The target was the YacL family protein from Pasteurella skyensis.

Target sequence: MEYQFTRTALGMIAKCSMEHEAFAYWINNELEGTSDLTLILNKVAECKKVYPSPFEWSLKGKEYSLYIENDEVTVKANNLAATNIEKEQLEEGFDFYTQESFAICGIDDFEQFLLAYQSF

Starting antibody Fv, numbered sequentially along each chain: VH: EVQLVESGGDLVKPGGSLKLSCAASRFILRIYQMSWVRQTPDKRLEWVATITIRGSSTYYPDSVKGRFTISRDNAKNTLYLQMSSLRSEDTAMYYCARDEFFLMDYWGQGTSVTVSS VL: DVVMTQTPLSLPVSLGDQASISCRSSQSLLNYNGENLLHWYLQKPGQSPKVLMYKASNRFSGVSDRFSGSGSGTDFTLKISRVEAEDLGVYFCSQYYTYPVTFGAGTKLELK

Here is the predicted structure of the unmutated complex.
Amino acid sequence: MEYQFTRTALGMIAKCSMEHEAFAYWINNELEGTSDLTLILNKVAECKKVYPSPFEWSLKGKEYSLYIENDEVTVKANNLAATNIEKEQLEEGFDFYTQESFAICGIDDFEQFLLAYQSF
Amino acid sequence: EVQLVESGGDLVKPGGSLKLSCAASRFILRIYQMSWVRQTPDKRLEWVATITIRGSSTYYPDSVKGRFTISRDNAKNTLYLQMSSLRSEDTAMYYCARDEFFLMDYWGQGTSVTVSS
Amino acid sequence: DVVMTQTPLSLPVSLGDQASISCRSSQSLLNYNGENLLHWYLQKPGQSPKVLMYKASNRFSGVSDRFSGSGSGTDFTLKISRVEAEDLGVYFCSQYYTYPVTFGAGTKLELK
Repeated sequence: MEYQFTRTALGMIAKCSMEHEAFAYWINNELEGTSDLTLILNKVAECKKVYPSPFEWSLKGKEYSLYIENDEVTVKANNLAATNIEKEQLEEGFDFYTQESFAICGIDDFEQFLLAYQSF
Repeated sequence: EVQLVESGGDLVKPGGSLKLSCAASRFILRIYQMSWVRQTPDKRLEWVATITIRGSSTYYPDSVKGRFTISRDNAKNTLYLQMSSLRSEDTAMYYCARDEFFLMDYWGQGTSVTVSS
Repeated sequence: DVVMTQTPLSLPVSLGDQASISCRSSQSLLNYNGENLLHWYLQKPGQSPKVLMYKASNRFSGVSDRFSGSGSGTDFTLKISRVEAEDLGVYFCSQYYTYPVTFGAGTKLELK
């Protein structure tokens, strides 16, 4: 997972590589303050502590939601949790639109992303 | 509606190999964990394998570990189970299942494997 | 490995009866999120298993409110308030609290 941070007059902006763009959209728009970041980092640590046992946790946002499932972390746009018709369209529409609406990485890469965001 | 169709079941001799396939339709396999579960002739259910969304981890019970390999081809929307060193106790109906947050919420029709001399 | 014990193994009923099926695990299924990783499946004759209840008490989409699940930790119960013909089949409980995932032996709900 590749990422870059930029500090602007309006605050910090993250950009991620093509396959991970949804992580940038999520962290830019859904992460509200230090308390959310601390909560998420604690859950990452908890997940790594119980590995290889099953672990699940989620954090719903307004437009994007974060999911931890075992040793993988997913961001999904909330409109992807729609009807069977939209699920069928997801099978066909896995081009650029899906990359903006869905991203996944390993738990270690996600932790490094959050720590880098925190220290920037 | 979510649909899973298994194939590749056959009659094989002990020590043989098979590769099972599970074709998914009406959902995108690459955003879910996937599992294999088998039903033995006595109708008991036994979990056989799980693969994470990206394949970061795979999980097996001791009864098949080292002999079975779960894999996925997300571009083909297909799940696989490579079975080797087959034994008579591997005789079962093999189901693939979608595994969403540790719930096997949709199961296929099954494919039959018989291991007999 | 977590052993799942179902009772009874066979449950003869008349249509309209209330039915109750027990599932007991050899260890607690309550995770660090306060959720019981215990699920119920129904396998109707000639079909593959289908999810009925998840995390002990939650009905899966499309499941009748005649079904209810209760219990926590090691002791769980599935109840059917009024048995209908479409409810007949084999009920399995399963734990997904830890690997390996394990199932109960099944309870066959059948007409008297």

All structures and binding effects described here come from computation, not measurement.

In the heavy-chain S56T mutant, predicted recognition of the target matched that of the starting design, which remained the template. The CDR-H2 serine had hydrogen-bonded to target E72, whereas the branched threonine only grazed it. Heavy-chain R54 gained a salt bridge to E72, perhaps offsetting the loss.

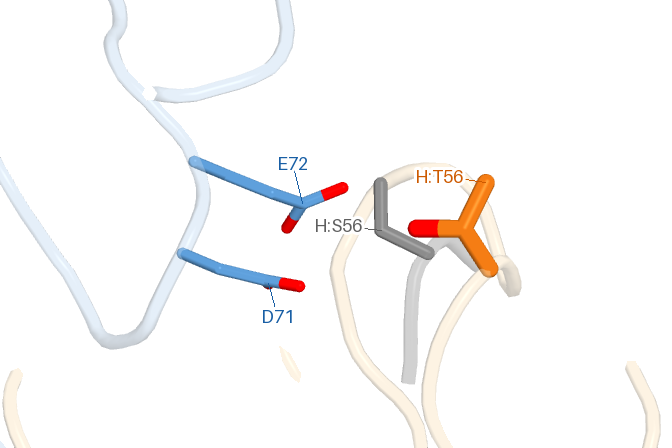
Heavy-chain S56T beside target D71 and E72, with the old side chain gray, the new one orange and the target blue. Each close-up shows one of several predicted models, with close polar atoms joined by dashes; the text goes by what most predictions agree on, which may be fewer bonds.

With heavy-chain F102L, the predicted interface became stronger, and this mutant became the template. The CDR-H3 phenylalanine had lain against target P54, F55, E56, E69 and N70. Leucine kept only P54, F55 and E56, suggesting that a smaller nonpolar side chain fitted better despite touching less.

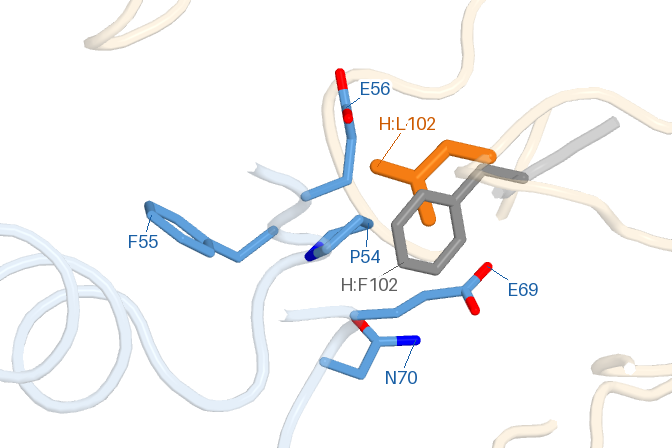
Heavy-chain F102L with target P54, F55, E56, E69 and N70.

Under light-chain E35R, predicted binding was better, so this mutation was carried forward too. The CDR-L1 glutamate had placed a negative charge close to target E56. Arginine lay against that residue, formed a salt bridge with it and hydrogen-bonded to its backbone, probably turning a repulsion into an attraction.

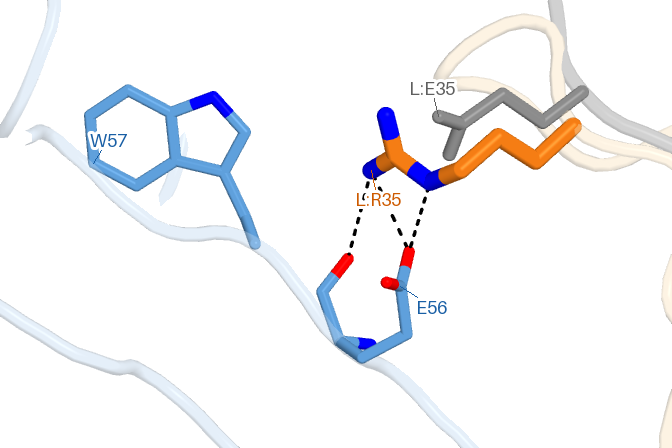
Light-chain E35R near target E56 and W57.

The predicted effect of light-chain N33Y was negative, and it was dropped. This CDR-L1 asparagine had hydrogen-bonded to target K43 and the E56 backbone. Tyrosine instead rested against K43, F55 and W57 and hydrogen-bonded to E46. Light-chain R35 also lost its hydrogen bond to the E56 backbone, so the ring may have disturbed the polar network there.

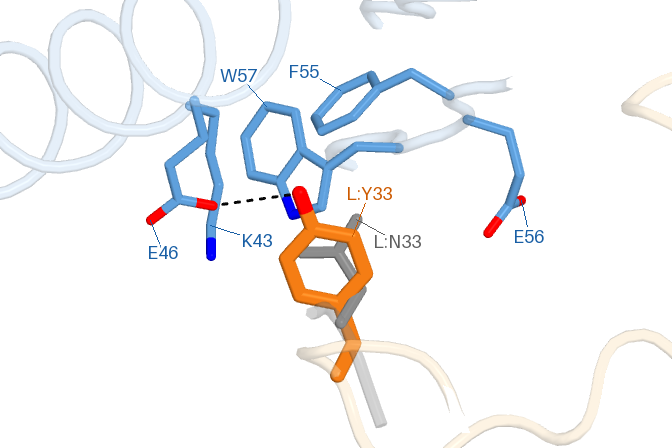
Light-chain N33Y among target K43, E46, F55, E56 and W57.

Heavy-chain L102N had a far lower predicted affinity than the template. Leucine had covered target P54, F55 and E56, while asparagine touched only E56. The two side chains are similar in size, which points to the loss of nonpolar surface as the likely cost.

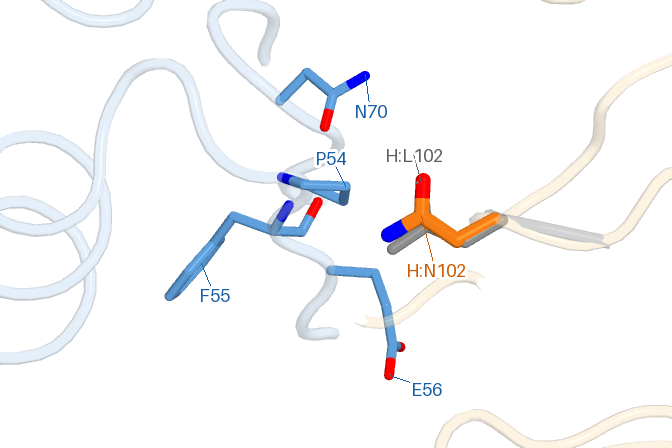
Heavy-chain L102N with target P54, F55, E56 and N70.

In the heavy-chain I28R/I31V mutant, predicted recognition was about equal to the template's, and neither mutation was kept. In CDR-H1, I28 had touched target D95 and Y97. Arginine kept D95 and reached G93, hydrogen-bonding to its backbone. At position 31, the smaller valine preserved isoleucine's contacts with target Y97 and F102.

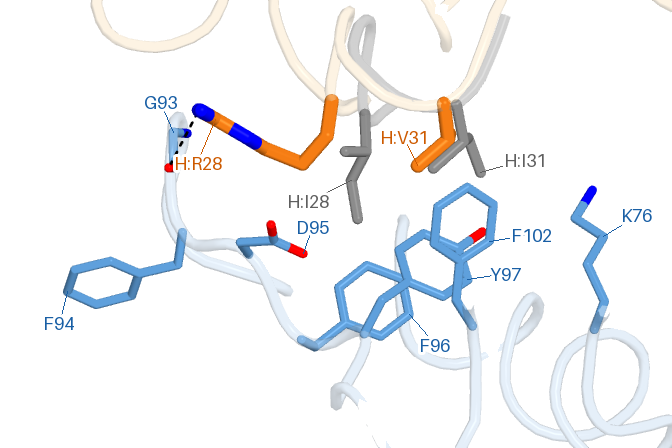
Heavy-chain I28R/I31V near target G93, D95, Y97 and F102.

With heavy-chain R30L/light-chain Y96S, the predicted interface became far weaker, and the antibody could not be placed reliably on the target. R30 in CDR-H1 had formed a salt bridge with target D95 and a hydrogen bond to the Y97 backbone, while Y96 in CDR-L3 had rested against target P54. Leucine has no charge and serine no ring, but the two effects could not be separated.

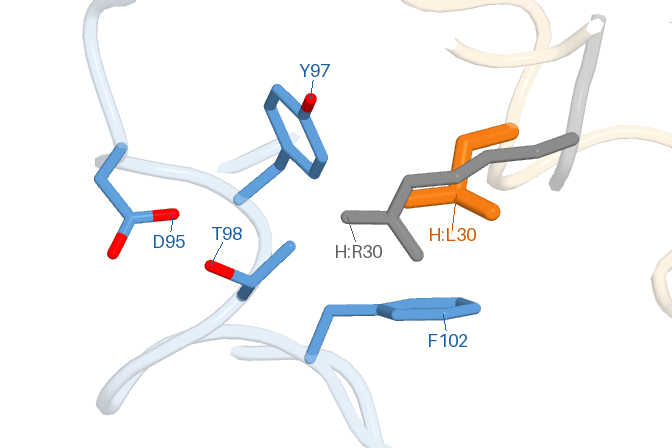
Heavy-chain R30L near target D95, Y97 and F102.

Under heavy-chain Y59T/L102Y, predicted binding was far worse. Y59 in CDR-H2 had brushed target Y51, P52 and N70, and threonine made no lasting contact. Tyrosine at 102 retained leucine's partners, reached target E69 and N70, and hydrogen-bonded to the backbones of F55 and N70. However, heavy-chain T52 and S56 lost their hydrogen bonds to target E72. The ring may have crowded the interface, although either mutation could have been responsible.

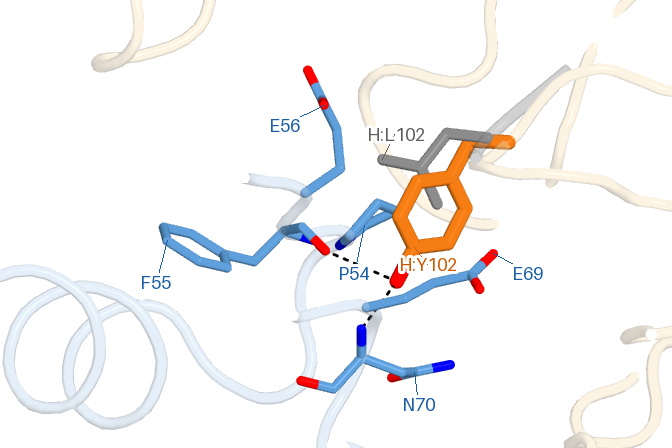
Heavy-chain L102Y with target P54, F55, E56, E69 and N70.

The predicted effect of heavy-chain R54K was neutral, leaving the template unchanged. Lysine preserved this CDR-H2 residue's positive charge, its backbone hydrogen bond to target E72 and its contacts with E72 and I104. It lost touch with target C105, apparently at little cost.

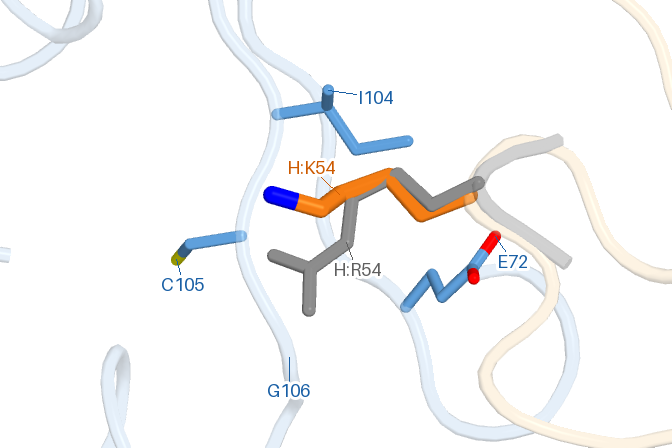
Heavy-chain R54K beside target E72, I104 and C105.

Heavy-chain R26M had a predicted affinity similar to the template's and was not kept. The arginine had only skimmed target L90, and methionine settled against target K87 instead. This peripheral CDR-H1 position seemed to contribute little, whether charged or nonpolar.

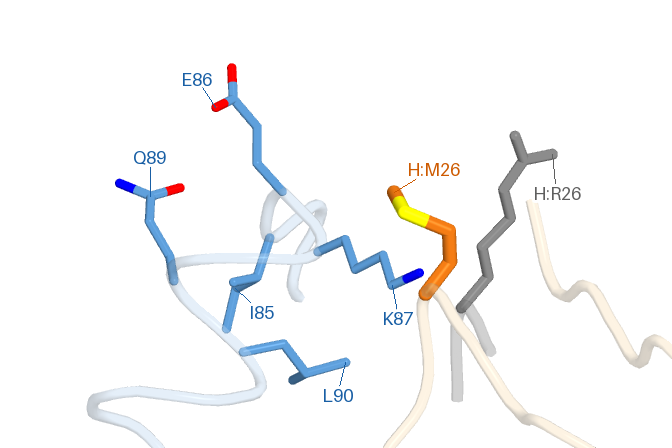
Heavy-chain R26M near target K87 and L90.

In the heavy-chain Y59L mutant, predicted recognition was poorer than in the template. Tyrosine had made light contact with target Y51, P52 and N70, and leucine grazed only P52. The ring's longer reach may have mattered, but such faint contacts do not explain the loss well.

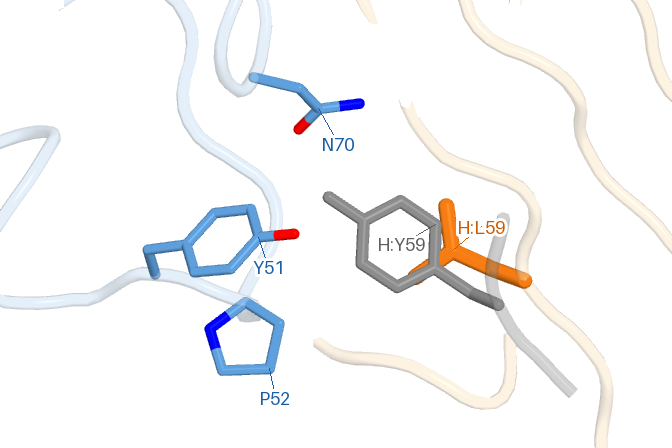
Heavy-chain Y59L with target Y51, P52 and N70.

With heavy-chain L102N/light-chain Y96R, the predicted interface became far weaker. Asparagine traded leucine's nonpolar contacts for hydrogen bonds with target F55, E56, E69 and N70, and arginine only skimmed target P54, where tyrosine had rested. L102N alone had already been very costly, so Y96R could not be judged separately. The new hydrogen bonds apparently did not make up for the lost packing.

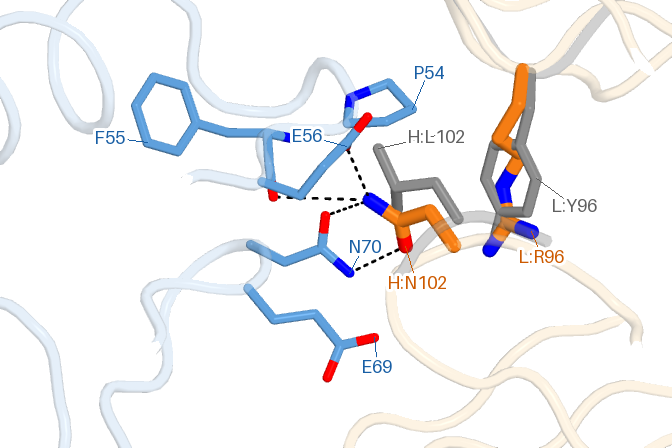
Heavy-chain L102N near target P54, F55, E56, E69 and N70.

Under heavy-chain L102P, predicted binding was far worse, and no reliable bound arrangement emerged. Proline is nonpolar, but it lacks leucine's reach toward target P54, F55 and E56, and its ring constrains the backbone. It may have distorted CDR-H3, though the uncertain structure could not confirm this.

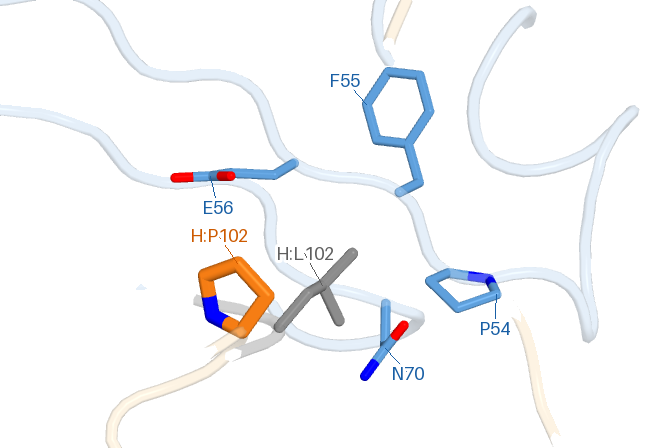
Heavy-chain L102P beside target P54, F55, E56 and N70.

The predicted effect of heavy-chain T52N/light-chain Y32S was positive, and the pair joined the template. In CDR-H2, asparagine kept threonine's hydrogen bond to target E72 and added one to D71. In CDR-L1, serine exchanged tyrosine's contact with target V50 for a hydrogen bond to E46. Heavy-chain R54 also gained a salt bridge to E72 and heavy-chain Y59 a hydrogen bond to target Y51, while heavy-chain S56 lost its bond to E72. Both new side chains plausibly suited their acidic partners, but neither was tested alone.

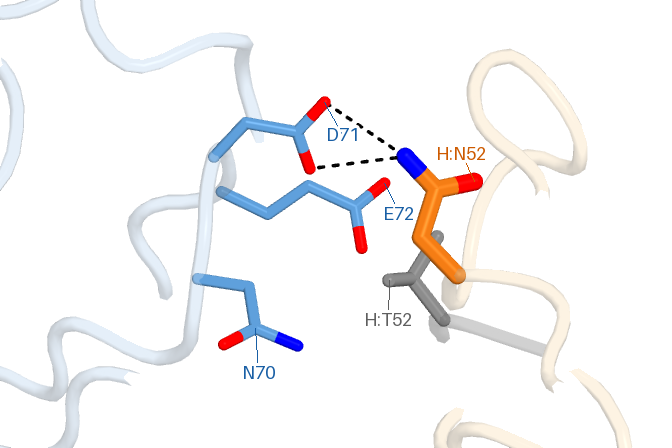
Heavy-chain T52N with target N70, D71 and E72.

Heavy-chain R30M/R54Q had a predicted affinity similar to the new template's and was not adopted. Methionine gave up the links to target D95 and Y97 and found no steady partner. Glutamine replaced the salt bridge to target E72 with a hydrogen bond, keeping the backbone bond and the I104 contact. Neither positive charge appeared essential here.

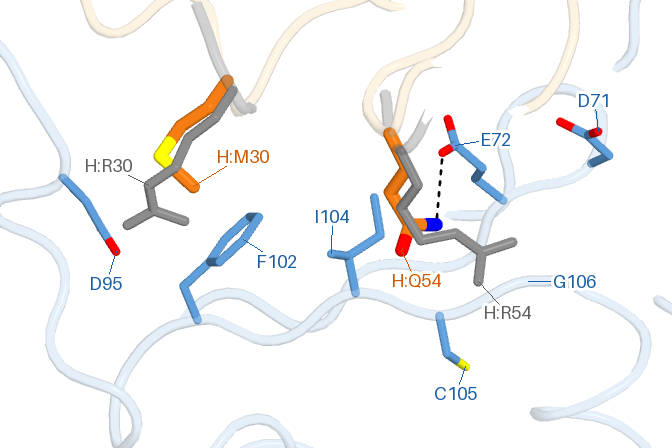
Heavy-chain R30M/R54Q near target E72, D95, F102 and I104.

In the light-chain Y97R/T98Q mutant, predicted recognition was about equal to the template's, which stayed in place. Both CDR-L3 positions only brushed target P54 before and after, and position 98 lost a faint contact with target S53. They probably lay too near the rim for their chemistry to matter much.

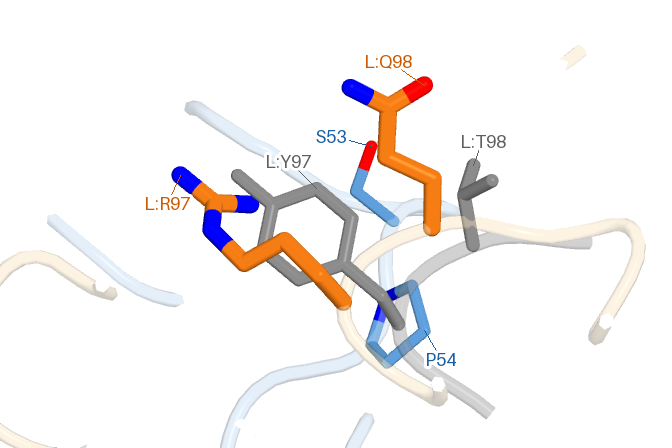
Light-chain Y97R/T98Q beside target S53 and P54.

With heavy-chain R30M/F101L, the predicted interface became neither stronger nor weaker, and the template was retained. Methionine again lost the bonds to target D95 and Y97, merely grazing target F102. In CDR-H3, leucine lost phenylalanine's contact with target W57 but kept E56, S58, Y67 and E69, along with the backbone hydrogen bond to E69. An aromatic ring therefore seemed dispensable at 101, at least in this combination.

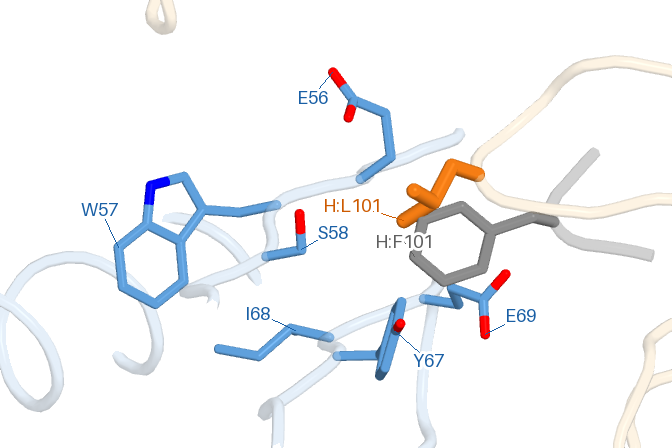
Heavy-chain F101L with target E56, W57, S58, Y67 and E69.

The best design overall carried heavy-chain T52N/F102L and light-chain Y32S/E35R. It was predicted to bind far better than the starting antibody, with a confidently modelled interface.

Its sequence was: VH: EVQLVESGGDLVKPGGSLKLSCAASRFILRIYQMSWVRQTPDKRLEWVATINIRGSSTYYPDSVKGRFTISRDNAKNTLYLQMSSLRSEDTAMYYCARDEFLLMDYWGQGTSVTVSS VL: DVVMTQTPLSLPVSLGDQASISCRSSQSLLNSNGRNLLHWYLQKPGQSPKVLMYKASNRFSGVSDRFSGSGSGTDFTLKISRVEAEDLGVYFCSQYYTYPVTFGAGTKLELK

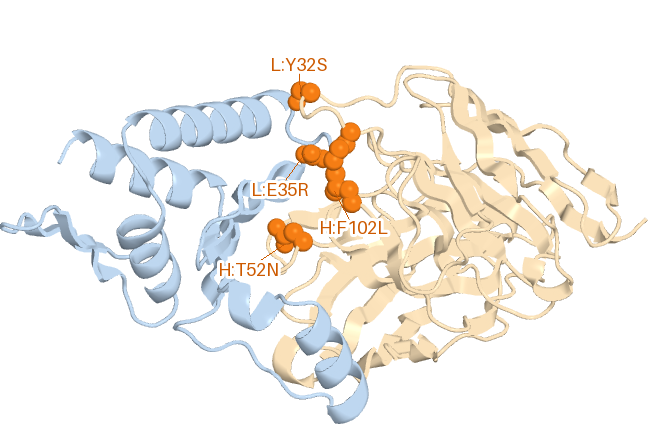
The whole final complex, with the target pale blue, the antibody pale orange and side chains that differ from the start shown as orange spheres.

Against this target, the predictions favored nonpolar contact along P54, F55 and E56, with positive charges or hydrogen-bond donors facing the acidic side chains. Heavy-chain 102 was especially sensitive: leucine beat phenylalanine, while asparagine, proline and a double mutant containing tyrosine fared far worse. Beside it, heavy-chain 101 covered the target surface around Y67 and E69 with either phenylalanine or leucine. Both mutants that removed light-chain Y96 from target P54 did badly, so that ring seemed worth keeping, although it was never changed alone.

Around target E56, the predictions favored arginine over glutamate at light-chain 35, and asparagine over a bulky tyrosine at light-chain 33. Asparagine at heavy-chain 52, facing target D71 and E72, and serine at light-chain 32, facing target E46, were favored as a pair. Heavy-chain 59 did better with tyrosine than with leucine. Heavy-chain 26, 28, 30, 31, 54 and 56 and light-chain 97 and 98 each tolerated at least one substitution, often within a pair, without a predicted gain. The changes the predictions most clearly argued against were a negative charge beside target E56 and a polar residue or proline at heavy-chain 102.